An arginine juts from a helix of our target, a toxin from unclassified Opitutaceae, and the starting antibody Fv meets it with aspartates from VL. Every structure here, and every effect on binding, comes from computation rather than measurement.

Target: MSRYHLTPVALADATSIQDYIAQDSPGAAVRWLDALEQLLSRLAENPQMGRPREELRPRLRSIPLGRYVVFYRESKRGVEIIRVLHSARDIQTLFSRS

Starting design: VH: EVQLVESGGGLVQPGKSLKLSCEASGFNVDFPHDHWVRQAPGRGLESVAYIGFLGDKKKYADAVKGRFTVSRDNAKNLLFLQMNILKSEDTAMYYCARRIQGKFYWGQGTMVTVSS VL: DIQMTQSPSSLPASLGDRVTINCQASQDVDDLVNWYQQKPGKAPKLLIYYADTLADGVPSRFSGSGSGRDSSFTISSLESEDIGSYYCQQFLLSPVTFGPGTKLEIK

Structure prediction before any mutation:
């Protein structure tokens, strides 16, 4: 069965984003997390959906979700979610650290 | 084929403790929003406790704050409600419920009776 | 906490009637409202989620609408199996809260 799995850092990323959105709109935060869950489920069924990001890490892929970008790798039974980051962040610097 | 099954209810004296369990199966569990909801005989539904997907956000109804504690073991797909200092007004059917994308999935309930 | 109210509290109706139950939140809850049917001795059964979306396997005679503070639930043509209690529920903020219920009875 295809599954998605968030690393501890990716789960913390999602939590921080939900909290940030909820400061202005609790309803938007609920809907954003639902949209994330739906996207991750689709990625688990079709891991090749996202754009290759070999320039950042081997076998890394990315896919947008509104103002955010989901970074993931294909795993044996689906996908592993590595990070969920705002598109305006310095992505290259974040991935240059081990 | 998702399923929630509560257990641990029973007859207990006021001031005593009980721990309820809920076993979840068939879910993709990475974003569970889990709830305990109770219903006193002949009464409506009352939310008791909430635990968010990381287990770091917990909320309680005022009537149970300081007495009840919700927790979850994601590796075992178990949700718990520790009930301390039970009172006669805690007598109710206790349901676990899980929200995924707006849908709430419910267990069958476990009855807790607090009586001397 | 967000308080939910429901009207009417009791609803006697005849088979084939169109029935409507109203729900009001103490604050704007957007469309984050669900509706449940409950039979005696049974867990609540989800009928409508996100105010207007029919849950899987629920007959099309059930519908919902609303946003903001006000929402409603409708049975287009009442059937005998629809006897039971109906609850609205907000899930904007935790703890989630329920309306006090509407008892639907065939007269």
């Amino acid at each position: 069965m295809s599954r998605y799995h968030l690393t501890p850092v990716a789960l913390a990323d999602a939590t921080s984003i939900q909290d940030y959105i909820a400061q202005d709109s609790p309803g938007a935060a609920v809907r954003w997390l639902d949209a994330l869950e739906q996207l991750l489920s689709r990625l688990a069924e079709n891991p090749q959906m996202g754009r290759p990001r070999e320039e950042l890490r081997p076998r890394l892929r990315s896919i947008p979700l509104g103002r955010y970008v989901v970074f993931y790798r294909e795993s044996k039974r689906g996908v592993e979610i590595i990070r969920v980051l705002h598109s305006a962040r310095d992505i290259q610097t974040l991935f240059s650290r081990s | 084929e998702v399923q929630l099954v509560e257990s641990g209810g029973g007859l207990v004296q006021p001031g005593k403790s009980l721990k309820l369990s809920c076993e979840a199966s068939g879910f993709n569990v990475d974003f569970p929003h889990d709830h305990w909801v109770r219903q006193a005989p002949g009464r409506g539904l009352e939310s008791v406790a909430y635990i968010g997907f990381l287990g770091d956000k917990k909320k309680y109804a005022d009537a149970v704050k300081g007495r009840f504690t919700v927790s979850r073991d994601n590796a075992k797909n178990l949700l718990f409600l520790q009930m301390n200092i039970l009172k006669s007004e805690d007598t109710a059917m206790y349901y676990c419920a899980r929200r995924i994308q707006g849908k709430f999935y419910w267990g069958q309930g476990t009855m807790v009776t607090v009586s001397s | 906490d967000i308080q939910m109210t429901q009207s009417p509290s009791s609803l006697p109706a005849s088979l084939g009637d169109r029935v409507t139950i109203n729900c009001q939140a103490s604050q704007d809850v957007d469309d984050l409202v669900n509706w449940y049917q409950q039979k005696p001795g049974k867990a609540p059964k989800l009928l409508i989620y996100y105010a207007d979306t029919l849950a899987d396997g629920v007959p099309s005679r059930f519908s919902g609408s609303g946003s903001g503070r006000d929402s409603s639930f409708t049975i287009s043509s009442l059937e005998s199996e629809d006897i039971g209690s109906y609850y609205c529920q907000q899930f904007l903020l935790s703890p989630v809260t329920f309306g006090p219920g509407t008892k639907l009875e065939i007269k």

Numbering runs sequentially along each chain. Binder residues carry VH or VL, while unprefixed residues, like that arginine, Arg31, are the target's. Each trial edits the incumbent, the best design so far.

Trial 1, VH H33S+I100F, is predicted to make a better binder and becomes the incumbent. In CDR-H3, VH Ile100 only grazes Glu37, whereas phenylalanine rests against it. VH His33 brushes Gln18 and Leu33, and serine makes no lasting contact. The ring's added packing may explain the gain, though the edits are not tested separately.

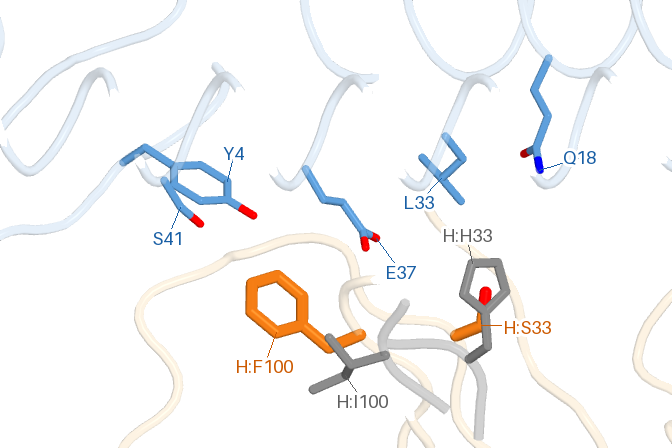
VH H33S+I100F near Gln18, Leu33 and Glu37, with old side chains gray, new ones orange and target residues blue. Each close-up shows one of several predicted models, with close polar atoms joined by dashes; only those that persist from model to model count as bonds in the text.

Trial 2, VH R99I + VL Y50Q+L92N, behaves much like the incumbent in the prediction and is dropped. Asp34 loses its salt bridge with VH Arg99 and its hydrogen bond with VL Tyr50. VL position 92 trades packing on Pro26 for a backbone hydrogen bond to Ser25. The binder sits differently, which may offset the losses.

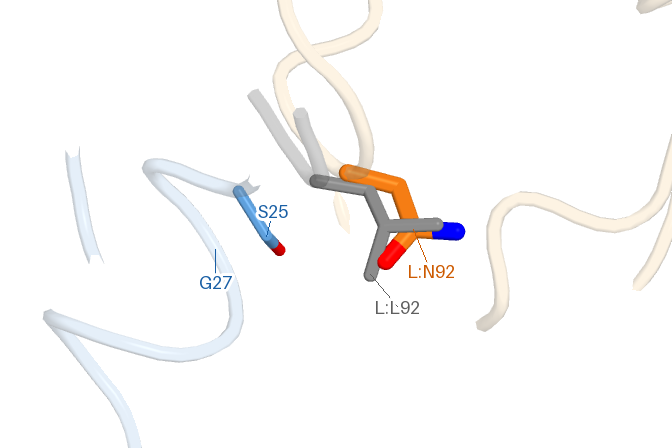
VL L92N near Ser25 and Gly27, with the old binder laid onto the new pose.

Trial 3, VH K57F, weakens predicted binding and is discarded. VH Lys57, in CDR-H2, forms a salt bridge with Asp19, while the uncharged ring finds no steady partner. Losing that charge pair is the likely cost.

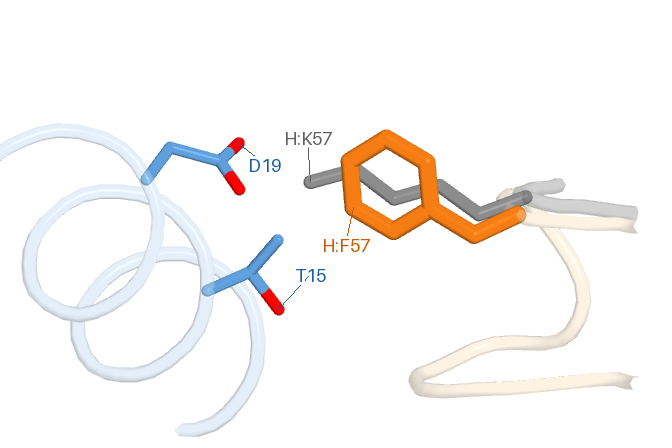
VH K57F beside Thr15 and Asp19.

Trial 4, VH Q101R, makes an equivalent binder in the model, so the incumbent stays. Like glutamine, arginine hydrogen-bonds to Ser41 and, through its backbone, to Glu37. It gives up glutamine's other Glu37 contacts and leans on Gln38, apparently an even trade.

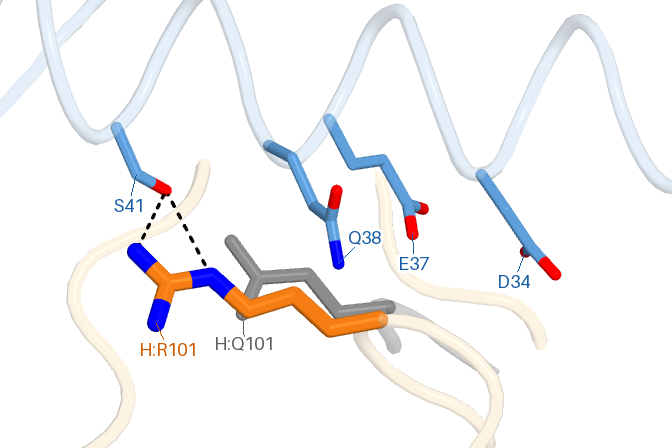
VH Q101R among Glu37, Gln38 and Ser41.

Under trial 5, VH F53W+L54F + VL L32I, the interface is expected to be neither stronger nor weaker, and nothing is kept. VH Trp53 leaves Thr15 and Gln18 for the greasier Leu11 and Leu36, VH Phe54 stays on Leu11, and VL Ile32 adds Gly27. Meanwhile VH Phe31 loses Tyr4, Leu6 and Leu33, so the extra bulk seems mostly to redistribute packing.

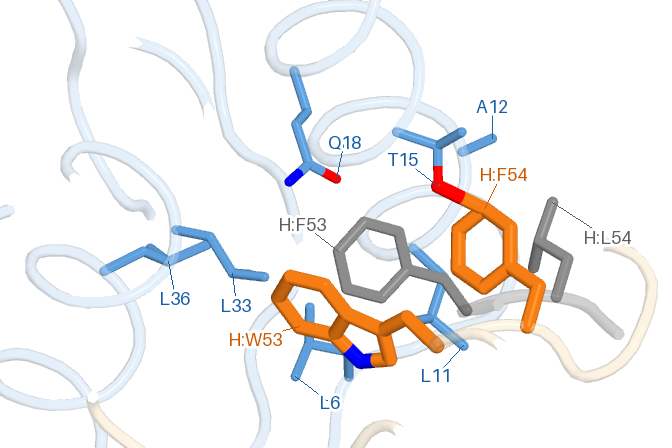
VH F53W+L54F around Leu11, Thr15, Leu33 and Leu36.

For trial 6, VH G102H, the computed change in binding is negligible, and glycine stays. Either residue only skims Asp34, so the added ring seems to find nothing to hold.

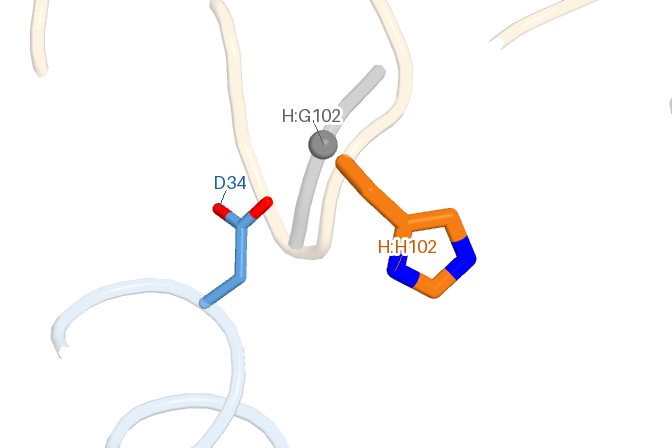
VH G102H next to Asp34.

Trial 7, VH Q101A, is predicted to improve on the incumbent and replaces it. Alanine gives up the hydrogen bond to Ser41, but its backbone bonds to Gln38 as well as Glu37. Elsewhere, VH Asn28 pairs backbone to backbone with Tyr4, VH Asp30 forms a salt bridge with Arg3, and VH Phe100 reaches Tyr4, although VH Phe31 loses some packing. Trimming the side chain probably lets the loops settle against both helix and strand.

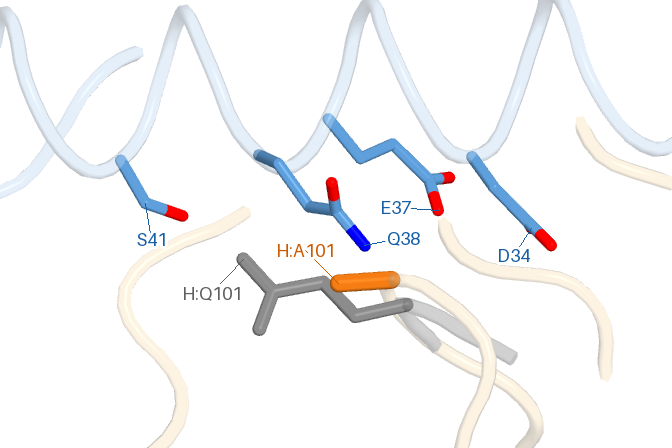
VH Q101A with Asp34, Glu37, Gln38 and Ser41.

Trial 8, VH N28A+F53A+R99K, behaves as an improved binder in the model and is carried forward. VH Ala28 keeps the backbone pairing with Tyr4, and VH Lys99 keeps the salt bridge to Asp34. Removing the VH Phe53 ring sacrifices packing on Leu11, Ala14 and Leu33, but neighbouring VH Leu54 gains Ala14 and Gln18. It may have more room now, though no single edit can take the credit.

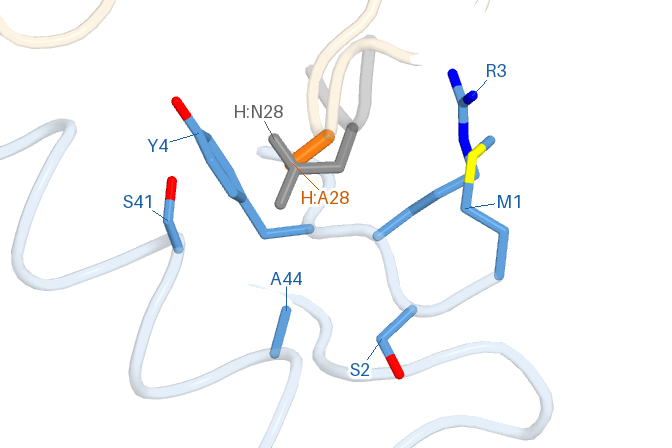
VH N28A beside Arg3 and Tyr4.

Trial 9, VH F31L+D56R + VL Y50L, sharply weakens predicted binding and is rejected. VH Leu31 touches more of the target than phenylalanine does, adding Leu6, Leu36 and Glu37. VH Arg56 removes a negative charge near Asp19 but finds no partner. The damage may lie with VL Leu50, which loses tyrosine's hold on Arg31 and Asp34, or in CDR-H1 losing its polar bonds to Arg3.

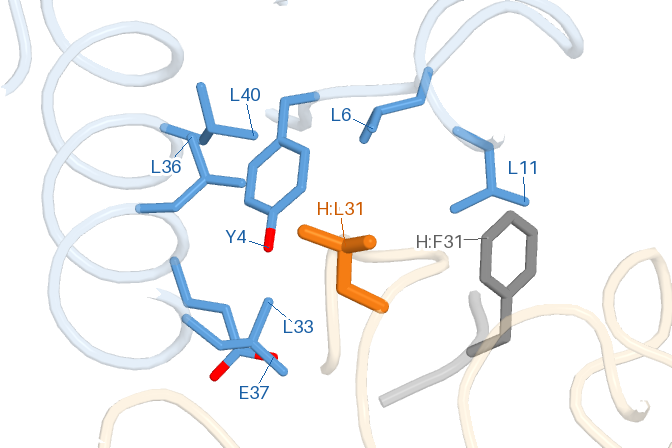
VH F31L near Leu6, Leu11, Leu36 and Glu37, with the old binder laid onto the new pose.

Trial 10, VH F100E + VL L32Y, makes a far poorer predicted binder and is dropped. Glutamate forfeits the ring's packing on Tyr4 and Glu37 and puts one acid near another. VL Tyr32 extends beyond leucine's Val30 contact to bond with Gly27 and Arg31, but VL Asp30 loses its salt bridge to that arginine. Either edit could be responsible.

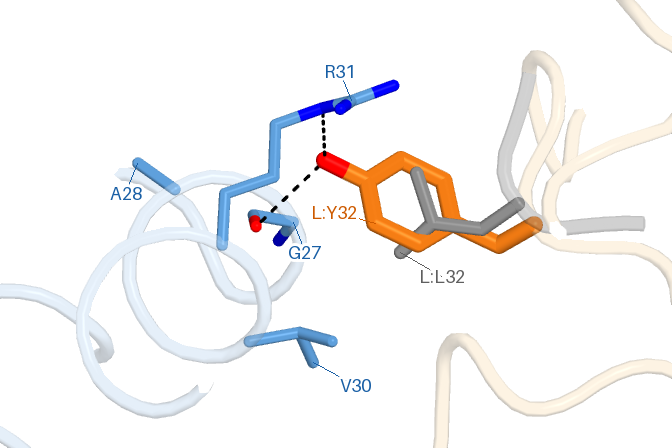
VL L32Y against Gly27, Val30 and Arg31.

Under trial 11, VH L54F+F100I+G102R, the interface is expected to become much weaker, so the incumbent stands. VH Phe54 adds Leu33, but VH Ile100 lets go of Tyr4, and VH Arg102 swaps glycine's backbone hydrogen bond to Asp34 for packing on Asp34 and Gln38. CDR-H1 also loses its backbone bonds to Arg3 and Tyr4, suggesting that new packing cannot replace the grip on the strand.

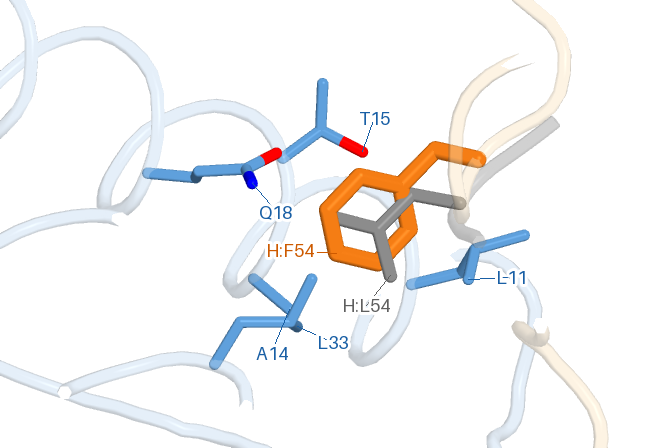
VH L54F among Leu11, Ala14, Thr15, Gln18 and Leu33.

For trial 12, VL D30T+Y50E, computed binding decreases, and neither edit stays. VL Thr30 reduces a salt bridge with Arg31 to a hydrogen bond. VL Glu50 puts a negative charge beside Asp34, where tyrosine offers a hydrogen bond. Both plausibly worsen the charge match.

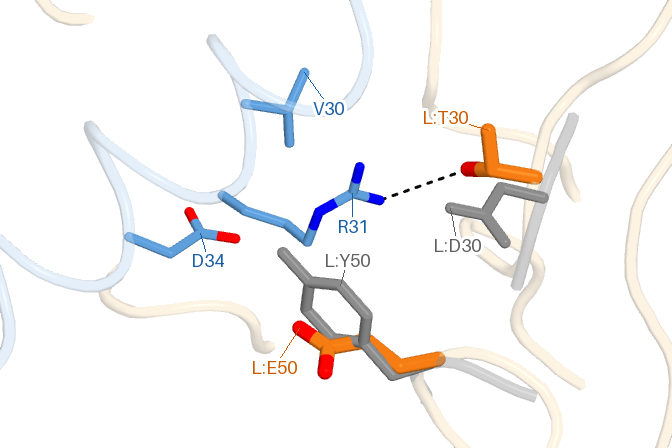
VL D30T+Y50E near Val30, Arg31 and Asp34.

Trial 13, VH F27D+A28I + VL F91V, is predicted to leave a far poorer binder and is discarded. VH Asp27 loses the backbone bond to Arg3, VH Ile28 comes away from Tyr4, and VL Val91 scarcely reaches Val30, which phenylalanine covers. The binder shifts, and fresh packing by VH Phe31 apparently fails to compensate.

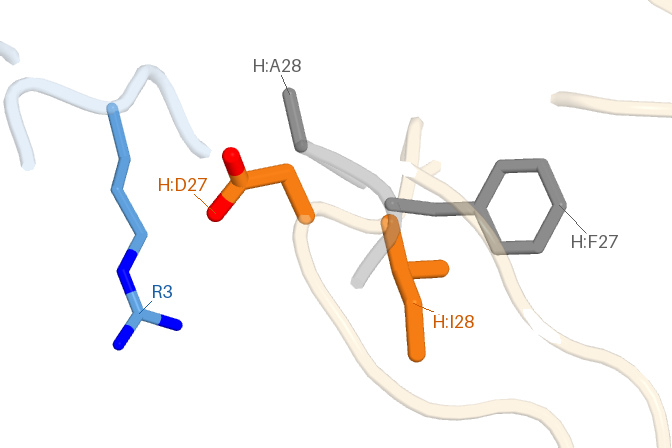
VH F27D+A28I near Arg3, with the old binder laid onto the new pose.

Trial 14, VH F100W+A101S, behaves as a compromised binder in the model and is set aside. Tryptophan keeps phenylalanine's partners and adds a hydrogen bond to Tyr4, but serine loses alanine's packing and its backbone bond to Gln38. The salt bridge from VH Asp30 to Arg3 also goes, hinting that this stretch of CDR-H3 needs a close fit.

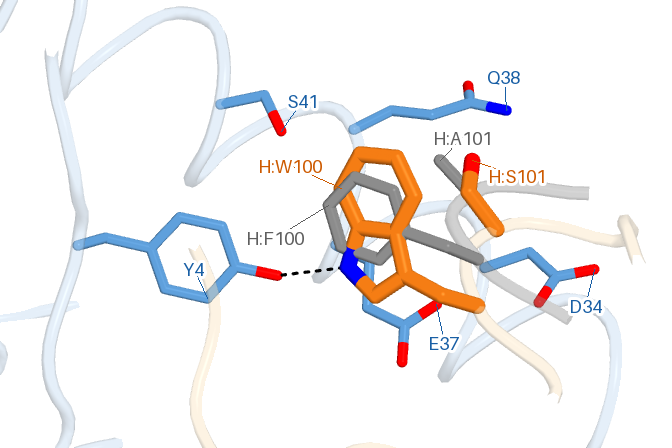
VH F100W+A101S with Tyr4, Glu37 and Gln38.

Trial 15, VH A28V+L54W, leaves predicted binding about unchanged and is not adopted. Valine preserves the backbone pairing with Tyr4 and also touches Ser41. Tryptophan gains Leu33 and a hydrogen bond to Thr15 but loses Gln18, while VH Phe31 comes off Leu11. Gains and losses seem to cancel.

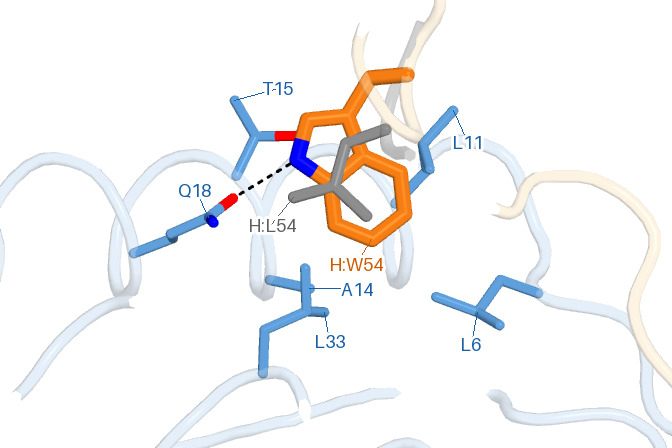
VH L54W near Leu11, Thr15, Gln18 and Leu33.

Trial 16, VH A53G + VL L32M, makes a binder modelled as equivalent, so the incumbent remains. VH position 53 hardly engages the target with either residue. Methionine keeps leucine's Val30 contact and adds Gly27 and Arg31, but VL Tyr50 stops packing on Arg31, perhaps evening things out.

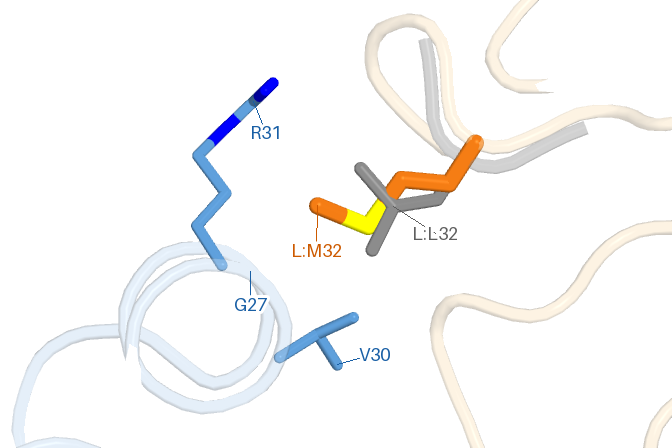
VL L32M beside Gly27, Val30 and Arg31.

The best design overall comes from trial 8. It carries VH N28A+H33S+F53A+R99K+I100F+Q101A and is predicted to bind far better than the start, with a confidently modelled interface.

Final design: VH: EVQLVESGGGLVQPGKSLKLSCEASGFAVDFPSDHWVRQAPGRGLESVAYIGALGDKKKYADAVKGRFTVSRDNAKNLLFLQMNILKSEDTAMYYCARKFAGKFYWGQGTMVTVSS VL: DIQMTQSPSSLPASLGDRVTINCQASQDVDDLVNWYQQKPGKAPKLLIYYADTLADGVPSRFSGSGSGRDSSFTISSLESEDIGSYYCQQFLLSPVTFGPGTKLEIK

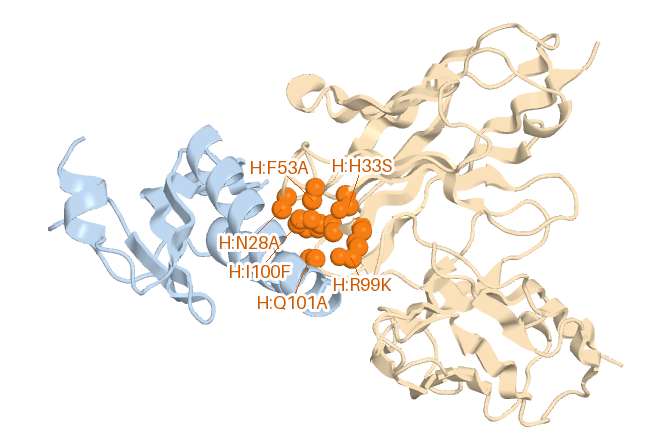
The final complex, with the target pale blue, the binder pale orange and side chains that differ from the start as orange spheres.

So what does this target want? The predictions favor a binder that holds the strand at Arg3 and Tyr4 together with the helix around Glu37. On the strand, that means backbone hydrogen bonds from VH positions 27 and 28, a compact residue such as alanine or valine at the latter, and VH Asp30 facing Arg3. In CDR-H3, it means VH Phe100 spanning Tyr4 and Glu37, followed by small VH Ala101 and VH Gly102, whose backbones bond to the helix. Only VH Q101A shows a predicted benefit in isolation.

They also favor matched charges: VH Lys57 for Asp19, VL Asp30 and VL Asp31 for Arg31, and VH Lys99 for Asp34, helped by a hydrogen bond from VL Tyr50, although a different pose manages without those Asp34 contacts. Hydrophobic side chains suit VH position 54, over Leu11 and Ala14, and VL positions 32 and 91, over Val30.

The predictions argue against placing acids beside Asp34 or Glu37, removing the partner of Asp19, or prying CDR-H1 off the strand. Larger rings at VH positions 53 and 54 bring no predicted gain in any combination tried.